# Side-chain preferences at a nanobody interface with a tRNA deaminase

The target is a tRNA-specific adenosine deaminase from Verrucomicrobiota, a member of the enzyme family that converts adenosine to inosine in tRNA.

Target sequence: MQTTRKPAPECPFEKRFPSQLLRDDTFFMTLAYNQAIDAWRRGEVPVGAVIEREGEIVALAHNTVENSRDPTAHAELLAITQAARALGDWRLEGCTLYVTKEPCPMCSGAVLMSRLKRVCYAVRDPKMGCLGGASDLNAIPTINHHLEISAGEIMEEDCRVLLQTFFRLKR

Starting nanobody (VHH): EVQLVESGGGLVQAGESLRLSCAASGSTYRITNEGWYRQPPGKQREGVAAIVVNGLLLYAESVKGRFAISKANAKNTVYLQMNSLRPEDTAVYYCKVYVRRNTYWGQGTQVTVSS

In silico complex, binder last:
């Protein structure tokens, strides 16, 4: 008997249902966490993203690199595209991106180009993160737009365990 | 301009059901983030239920399992089915939608639940 590909491990984590009474940072990051669980269940690296504007959710996305055969199909990039279509404008002024893992070089650039007001990420990435981890594209002095960045204050441990468990089980 | 017309409110006894409707007109763009909010007597307006992008349904903890939000796209109408009503559900209920960068609210409909 011969197998050509190891199936994705079953996700041991469950989605969470945040209270709607207060749409704070924890509310939106919980939705991003749930998107990361959807990614896991579809055999993807469990990264999820949410974009909001004035309390309204304008994007919900997760990583789809494997299923789309597209190396750029990251949660952040997909969320930016969704938000722009929903708002009818490529400029995401007044929006906050919540993402379970620090954006990579590609996504950090996309976030800056989109003119997002703020990025909140849960897990710092010292190897590939470009909003404070390995590098900080937001600190380039000549760019015309700068982000507010919130790093590691909301659901950091939950999102870290999710990512670490995924890679441990996939080995 | 987007216009929202709410209906279906009224006076009911505890344990009974009501169905609220909110018909939207006047938009050439897709309506999103359809939601129901309520303002109980003497309290601030609070979220009850919403349909957000990609069809995800959100509910306030106090109404989970009793209320159901839905929509009929062909009629541009959003609904709130309210079962097992309790006196604490008494409030003015508002429909809300989001179109592009603008939020639109209905006029509100009174729901009163007596013991």
């Amino acid at each position: 008997m011969q197998t050509t590909r190891k199936p994705a491990p079953e996700c041991p984590f469950e989605k969470r249902f945040p209270s709607q009474l207060l749409r704070d940072d924890t509310f939106f990051m919980t939705l991003a966490y749930n998107q990361a669980i959807d990614a896991w269940r579809r055999g993807e690296v469990p990264v999820g993203a949410v974009i909001e504007r004035e309390g309204e959710i304008v994007a919900l996305a997760h990583n789809t690199v494997e299923n789309s055969r597209d190396p750029t199909a990251h949660a952040e990039l997909l969320a930016i595209t969704q938000a722009a279509r929903a708002l009818g404008d490529w400029r995401l002024e007044g929006c906050t991106l919540y993402v379970t893992k620090e954006p990579c070089p590609m996504c950090s650039g996309a976030v800056l180009m989109s003119r997002l007001k703020r990025v909140c990420y849960a897990v710092r990435d010292p190897k590939m993160g470009c909003l404070g981890g390995a590098s900080d594209l937001n600190a380039i002095p000549t760019i015309n737009h700068h982000l507010e960045i919130s790093a590691g204050e909301i659901m950091e441990e939950d999102c870290r365990v999710l990512l670490q468990t995924f890679f441990r089980l996939k080995r | 301009e987007v216009q929202l017309v709410e209906s279906g409110g009224g006076l009911v006894q505890a344990g009974e059901s009501l169905r609220l409707s909110c018909a939207a007109s006047g938009s050439t763009y897709r309506i999103t983030n359809e939601g129901w909010y309520r303002q109980p007597p003497g309290k601030q307006r609070e979220g009850v239920a919403a349909i957000v992008v990609n069809g995800l349904l959100l509910y306030a903890e106090s109404v989970k399992g009793r209320f159901a939000i839905s929509k009929a796209n062909a009629k541009n109408t959003v609904y709130l089915q309210m079962n097992s009503l309790r006196p604490e559900d008494t409030a003015v209920y508002y429909c809300k939608v989001y179109v592009r960068r603008n939020t639109y609210w209905g006029q509100g409909t009174q729901v009163t639940v007596s013991s």

The site comprises target strand residues Arg53, Glu56, Ile57, Val58 and Leu60, helical positions including Phe27, Gln35 and Leu87, and loops around Gln20 and Asp89. Both chains are numbered sequentially, without an antibody numbering scheme. All structures and binding outcomes here are computed, and none comes from an experiment. Each trial mutates the running best, initially the starting nanobody, and is compared with it.

## The CDR2 and CDR3 faces

The first trial combines L58F in CDR2 with Y98D in CDR3 and yields a much poorer predicted binder. Binder Leu58 lies loosely against target Phe27 and its neighbours, while binder Tyr98 hydrogen-bonds to target Arg53 and rests against Glu56 and Leu87. The variant cannot be placed reliably. Exchanging a ring for a carboxylate near target Glu56 may be costly, but the two mutations cannot be separated.

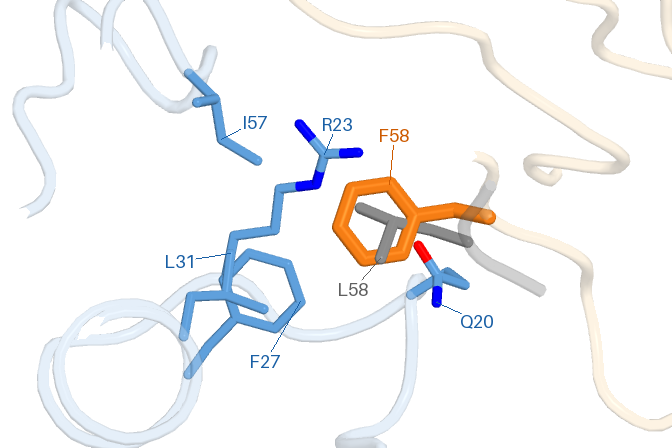
L58F beside target Gln20, Arg23, Phe27, Leu31 and Ile57, with the old side chain gray, the new one orange and target residues blue. These views use one predicted model apiece and draw its polar contacts as dashes; the text follows the consensus of the predictions, so the two can differ.

Trial 2 makes A50N in CDR2 with Y98D and R101V in CDR3, and ranks far lower. Binder Ala50 only grazes target Arg23, but binder Arg101 forms a salt bridge with target Asp89 and a hydrogen bond to the Arg91 backbone. Valine can supply neither, and the Tyr98 ring is removed as well. No dependable binding geometry emerges.

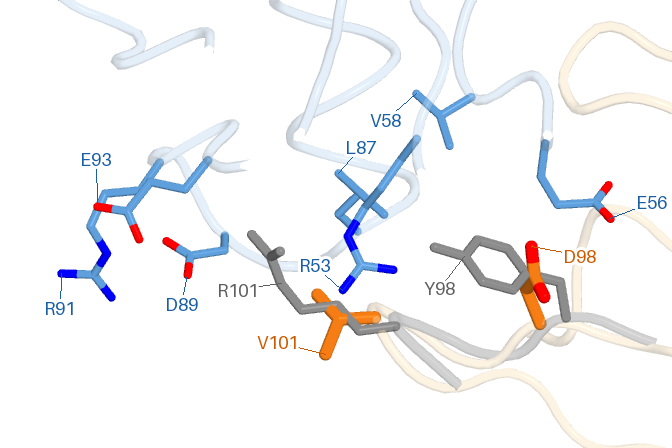
R101V and Y98D among target Arg53, Glu56, Val58, Leu87, Asp89, Arg91 and Glu93.

In trial 3, T103S in CDR3 has a large negative predicted effect. Binder Thr103 makes only glancing contact with target Glu56, and serine merely lacks its methyl group, yet the modelled complex becomes uncertain. The contacts do not explain this, and the starting design remains the running best.

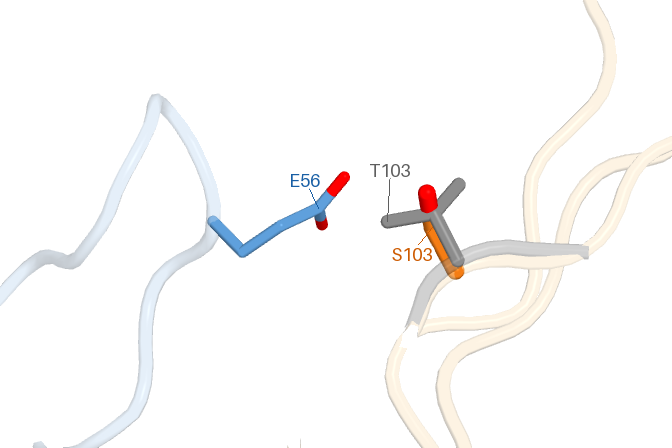
T103S near target Glu56, superimposed on the earlier design's pose.

## The CDR2 turn and the rim of CDR3

Trial 4 pairs N54Q in CDR2 with T103S and ranks higher. Binder Asn54 scarcely reaches target Leu60, whereas glutamine, one methylene longer, hydrogen-bonds to its backbone. Ser103 stays marginal to target Glu56. Since T103S alone ranks far lower, the gain probably comes from the glutamine's reach. Both mutations enter the running best.

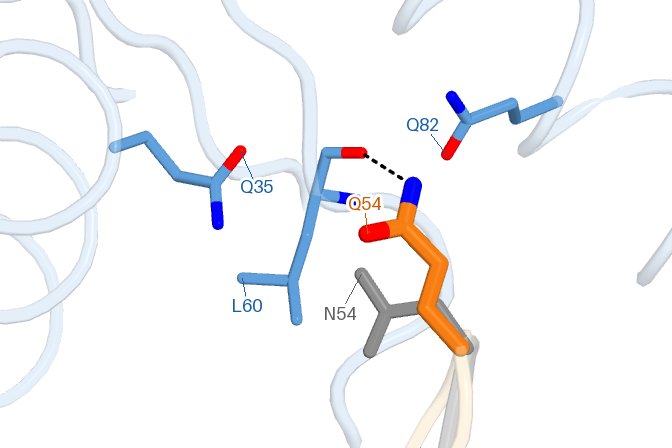
N54Q with target Gln35, Leu60 and Gln82.

N102D, in trial 5, gives a much poorer predicted binder. Asn102 in CDR3 has no persistent contact with the target, and the aspartate variant has no reliable placement. The added charge might disturb the loop, but no lost contact accounts for the result.

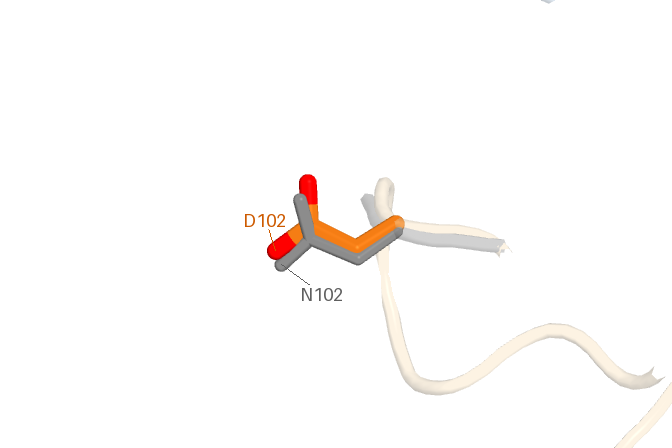
N102D superimposed on the earlier design's pose, with no target residue close enough to draw.

For G55D in trial 6, the predicted effect is strongly positive. Neither glycine nor aspartate at this CDR2 position contacts the target steadily. Further along the binder, however, Tyr59 gains a backbone-to-backbone hydrogen bond with target Gln20, and the Glu61 backbone bonds to target Ser19. The benefit thus appears indirect, perhaps through a change in how CDR2 sits. Asp55 is carried forward.

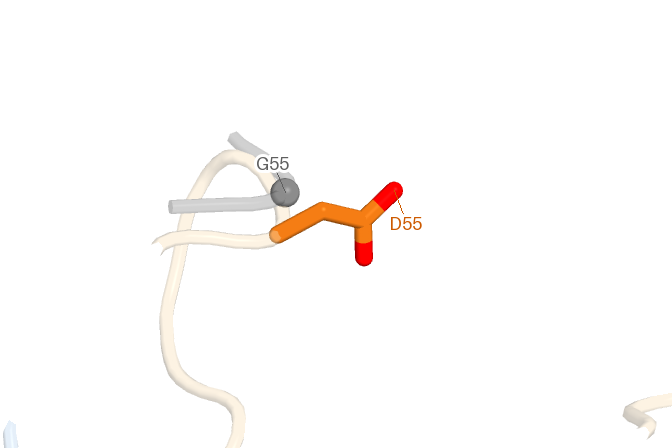
G55D, with no target residue near enough to be shown.

## The strand around Glu56 and Ile57

Trial 7, with V53T in CDR2 and R101Y in CDR3, ranks far lower. Binder Val53 covers target Ile57, Val58 and Leu60, a nonpolar patch that would seem ill suited to threonine's hydroxyl. Binder Arg101 now lies along target Arg53 and Leu87 and still reaches the Arg91 backbone, which a rigid tyrosine may not manage. The variant's position is unresolved, and either mutation could be responsible.

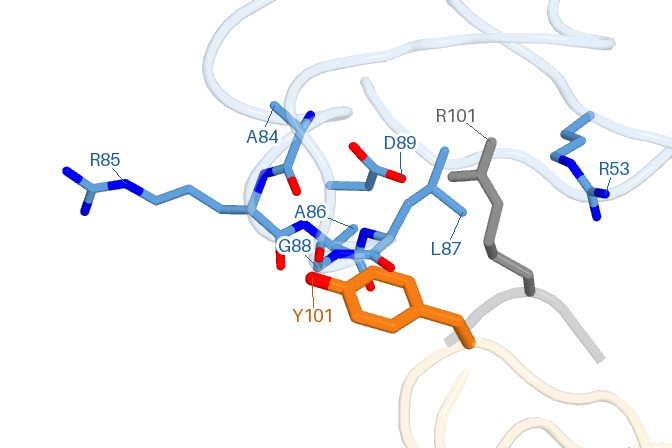
R101Y superimposed on the earlier design's pose, near target Arg53 and the stretch from Ala84 to Asp89.

The CDR2 mutations V52Y and Q54S join Y98K in trial 8, and the result is a much poorer predicted binder. Tyrosine adds bulk where binder Val52 meets target Ile57, serine is probably too short for the bond from Gln54 to target Leu60, and lysine brings positive charge toward target Arg53. Without a trustworthy model of the complex, these remain possibilities.

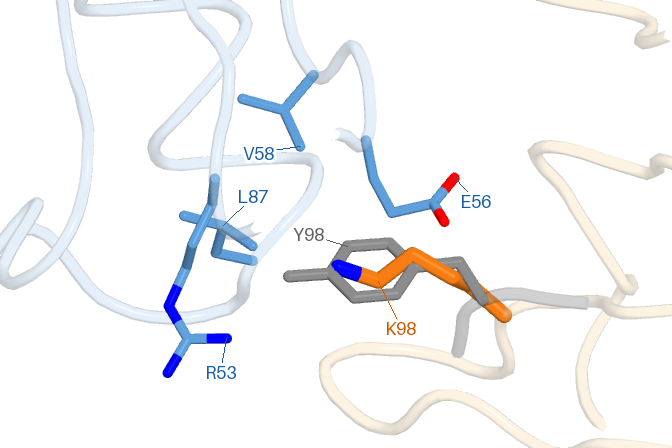
Y98K superimposed on the earlier design's pose, with target Arg53, Glu56, Val58 and Leu87.

Trial 9 combines A50D with Y98D and ranks lower. Binder Asp50 turns alanine's faint contacts into a hydrogen bond with target Gln20 and a salt bridge with Arg23. Binder Asp98, however, loses the tyrosine's contacts with target Arg53, Val58 and Leu87 and sits against the like charge of Glu56. Elsewhere, binder Thr32 and Arg100 gain contact with target Ala86 and Leu87, while binder Asn33, Val53 and Leu58 lose their packing against target Glu56, Ile57 and Phe27, respectively. The losses apparently outweigh the gains.

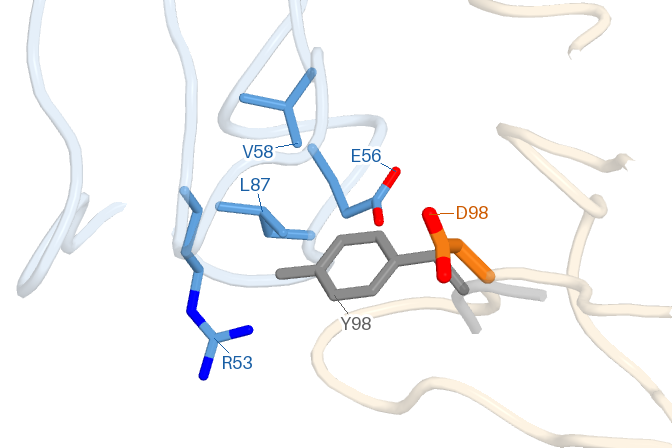
Y98D among target Arg53, Glu56, Val58 and Leu87.

In trial 10, A50I, V53Y and Y59L, all in CDR2, have a strongly negative predicted effect. The nanobody shifts, and its Ile50 meets target Phe17. Tyr53 only skims the patch that valine covered, and Leu59 lacks the backbone bond to target Gln20. Binder Gln54 also loses its bond to target Leu60, and Asn33 and Leu58 lose packing. Extra bulk at positions 50 and 53 may displace the loop.

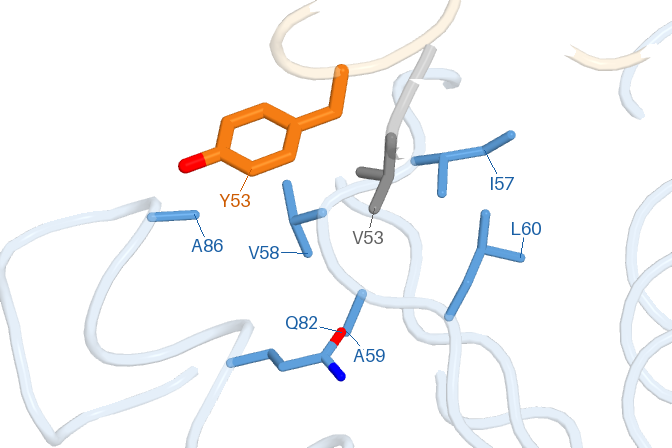
V53Y beside target Ile57, Val58, Ala59, Leu60, Gln82 and Ala86.

## The flanking target loops

R101E alone, in trial 11, produces a much poorer predicted binder. The glutamate still lies against target Arg53 and removes the pairing of positive charges there, but it loses Leu87 and the Arg91 backbone and approaches the negative Asp89. The distant contacts of binder residues 59 to 61 with target residues 19 to 21 also disappear. Charge repulsion is a plausible cause, although the poor showing of neutral replacements, each in combination, suggests that arginine's reach and hydrogen bonding matter too.

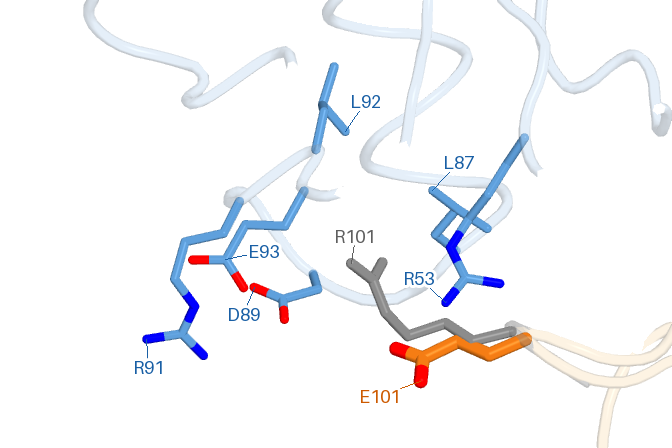
R101E with target Arg53, Leu87, Asp89, Arg91, Leu92 and Glu93.

Trial 12 introduces N33R, L58I and R100N, one in each CDR, and ranks far lower. Binder Asn33 fits against target Glu56 and hydrogen-bonds to the Ile57 backbone, an arrangement that a long arginine may not reproduce. Binder Leu58 now rests on target Phe27, and binder Arg100 on Gly88. All these contacts are altered at once, and no credible complex is obtained.

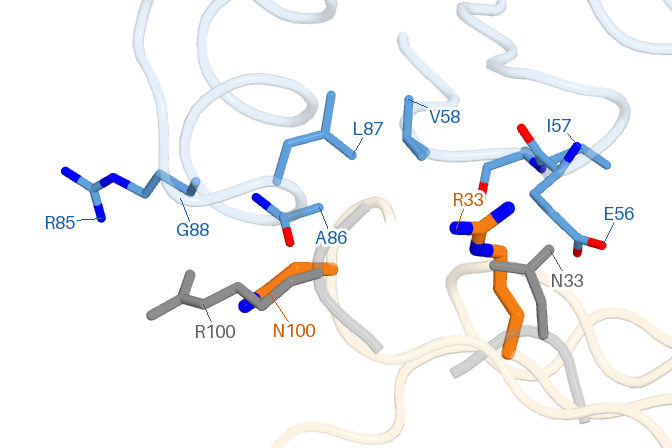
N33R and R100N superimposed on the earlier design's pose, with target Glu56 to Val58 and Arg85 to Gly88.

The predicted effect of Y59A in trial 13 is large and negative. Alanine only brushes target Pro18 and Gln20, and the backbone bond to Gln20 is lost, together with the contacts of binder Ala60 with target Leu21 and binder Glu61 with Ser19. Alanine has the same backbone groups as tyrosine, so the ring probably helps hold this segment in place. The loss of the same bond in the Leu59 variant is consistent with that reading.

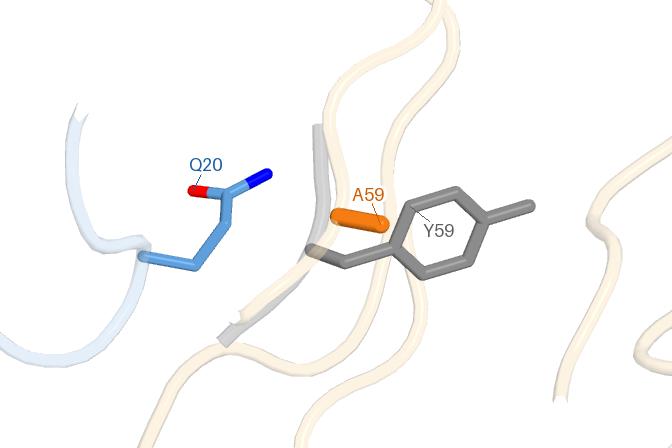
Y59A beside target Gln20.

## The three CDRs across the central strand

Trial 14 makes V53P in CDR2 and V99I in CDR3 and gives a better predicted binder. Proline keeps valine's contact with target Ile57 but not those with Val58 and Leu60, and neither residue at binder position 99 engages the target steadily. The contacts therefore do not explain the gain. Proline may stiffen CDR2, but neither mutation is tested alone, and both join the running best.

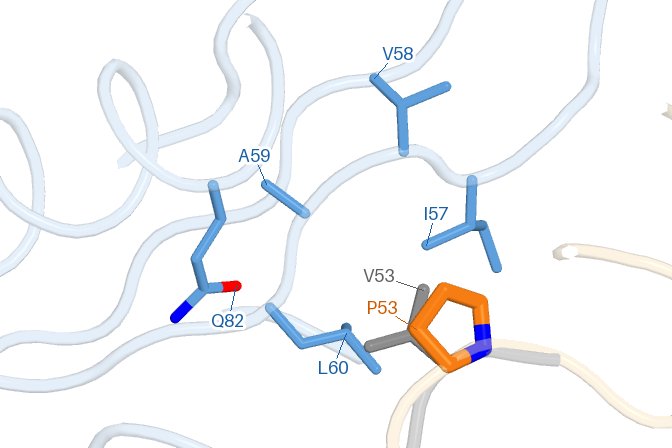
V53P with target Ile57, Val58, Ala59, Leu60 and Gln82.

With N33H and Y98N, trial 15 ranks far lower. Both original binder residues rest against target Glu56, with Asn33 bonding to the Ile57 backbone and Tyr98 to Arg53. The replacements can also form hydrogen bonds, but their shapes and reach differ, which may be why the variant finds no well-defined position.

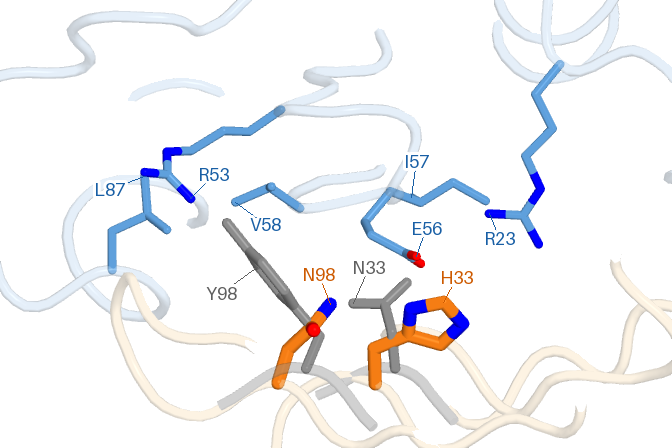
Y98N and N33H among target Arg23, Arg53, Glu56, Ile57, Val58 and Leu87.

Trial 16 combines L58I, Y98K and R100Y, with a strongly negative predicted effect. The mutations move the branch point of the side chain facing target Phe27, remove the ring beside target Arg53 and Glu56, and put a new ring by target Gly88. The complex is too uncertain to apportion the loss, although every variant lacking binder Tyr98 has so far ranked lower.

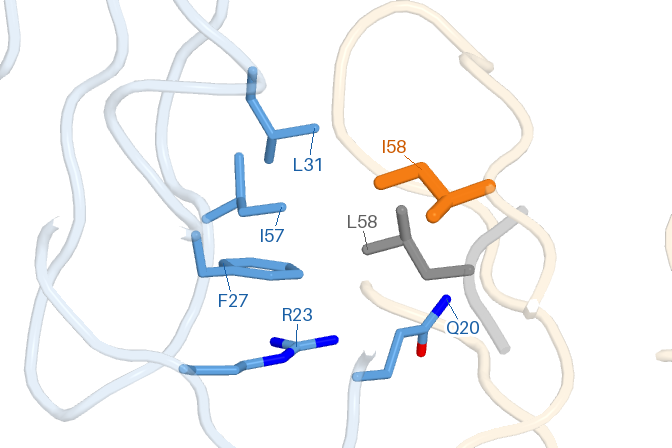
L58I near target Gln20, Arg23, Phe27, Leu31 and Ile57.

Y29S and R30G in CDR1, together with K96H in CDR3, make trial 17 a better predicted binder. Binder positions 29 and 30 have no lasting target contact before or after, and histidine reduces the Lys96 salt bridge with target Glu56 to a slight touch. Meanwhile, binder Asn33 gains a hydrogen bond to target Arg23 and packing against Ile57, and binder Tyr98 bonds to target Glu54 while leaving Leu87. This rearrangement may more than repay the lost salt bridge. All three mutations are kept, with no way to credit any one.

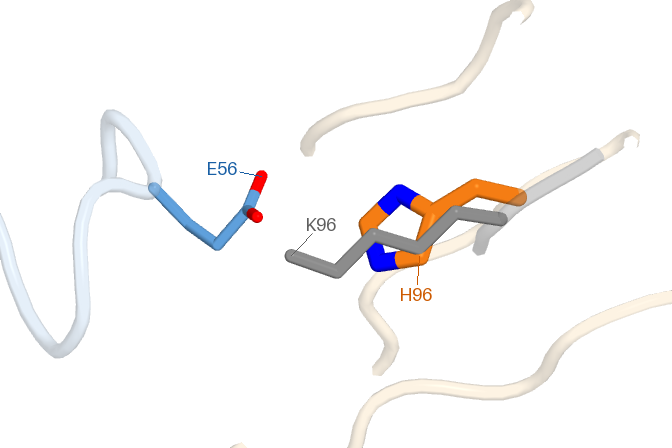
K96H beside target Glu56.

Trial 18, with N33Y and R101Q, ranks far lower. Tyrosine is probably too large for the close polar fit of binder Asn33 between target Arg23 and Ile57. Neutral glutamine cannot form the salt bridge that binder Arg101 again makes with target Asp89. The variant has no convincing placement, and neither mutation is retained.

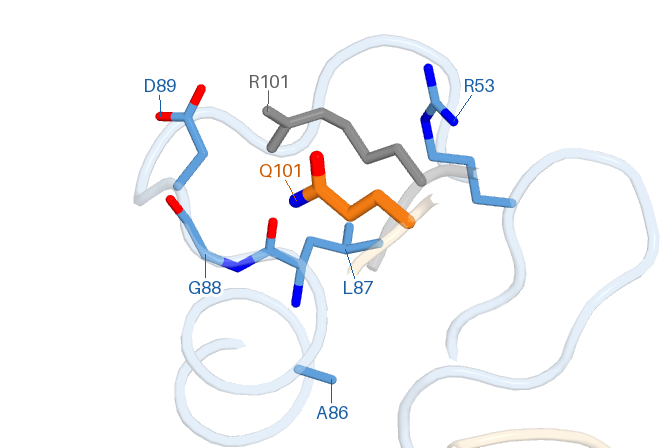
R101Q superimposed on the earlier design's pose, with target Arg53, Ala86, Leu87, Gly88 and Asp89.

## The assembled interface

The best design is that of trial 17, which carries Y29S, R30G, V53P, N54Q, G55D, K96H, V99I and T103S. It ranks far higher than the starting nanobody, and its interface is predicted with confidence.

Final sequence: EVQLVESGGGLVQAGESLRLSCAASGSTSGITNEGWYRQPPGKQREGVAAIVPQDLLLYAESVKGRFAISKANAKNTVYLQMNSLRPEDTAVYYCHVYIRRNSYWGQGTQVTVSS

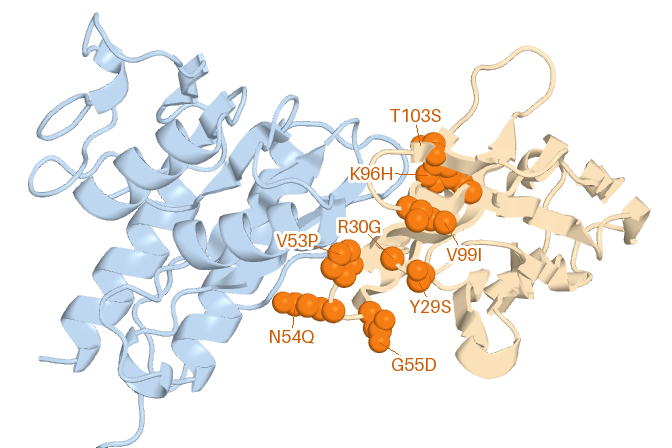
The final complex, with the target pale blue, the binder pale orange and side chains that differ from the start as orange spheres.

## What the target asks of a binder

Along the target's central strand, the predictions favor a small amide at binder position 33, bonding to target Arg23 and the Ile57 backbone, and compact nonpolar residues at binder 52 and 53 against target Ile57. Glutamine suits binder 54, where it reaches target Gln35 and the Leu60 backbone. In CDR3, they favor tyrosine at 98, lying over target Glu56 and bonding to Arg53 and Glu54, and arginine at 101, facing target Leu87 and Asp89. Binder Arg100 adds a bond to the target Arg85 backbone, while the salt bridge from binder 96 appears dispensable.

On the other flank, the models favor keeping binder Leu58 against target Phe27, with binder Tyr59 and Asp55 apparently supporting backbone contacts to the target's Ser19 to Leu21 loop. Framework residues Glu46, Gly47, Ala60 and Glu61 of the binder also engage that loop.

The clearest changes to avoid, each predicted to be harmful on its own, are glutamate at binder 101, aspartate at 102 and alanine at 59, along with serine at 103 in the starting design. Replacing Tyr98 or adding bulk at 33, 52 or 53 also looks unfavorable, although that evidence comes only from combined mutations.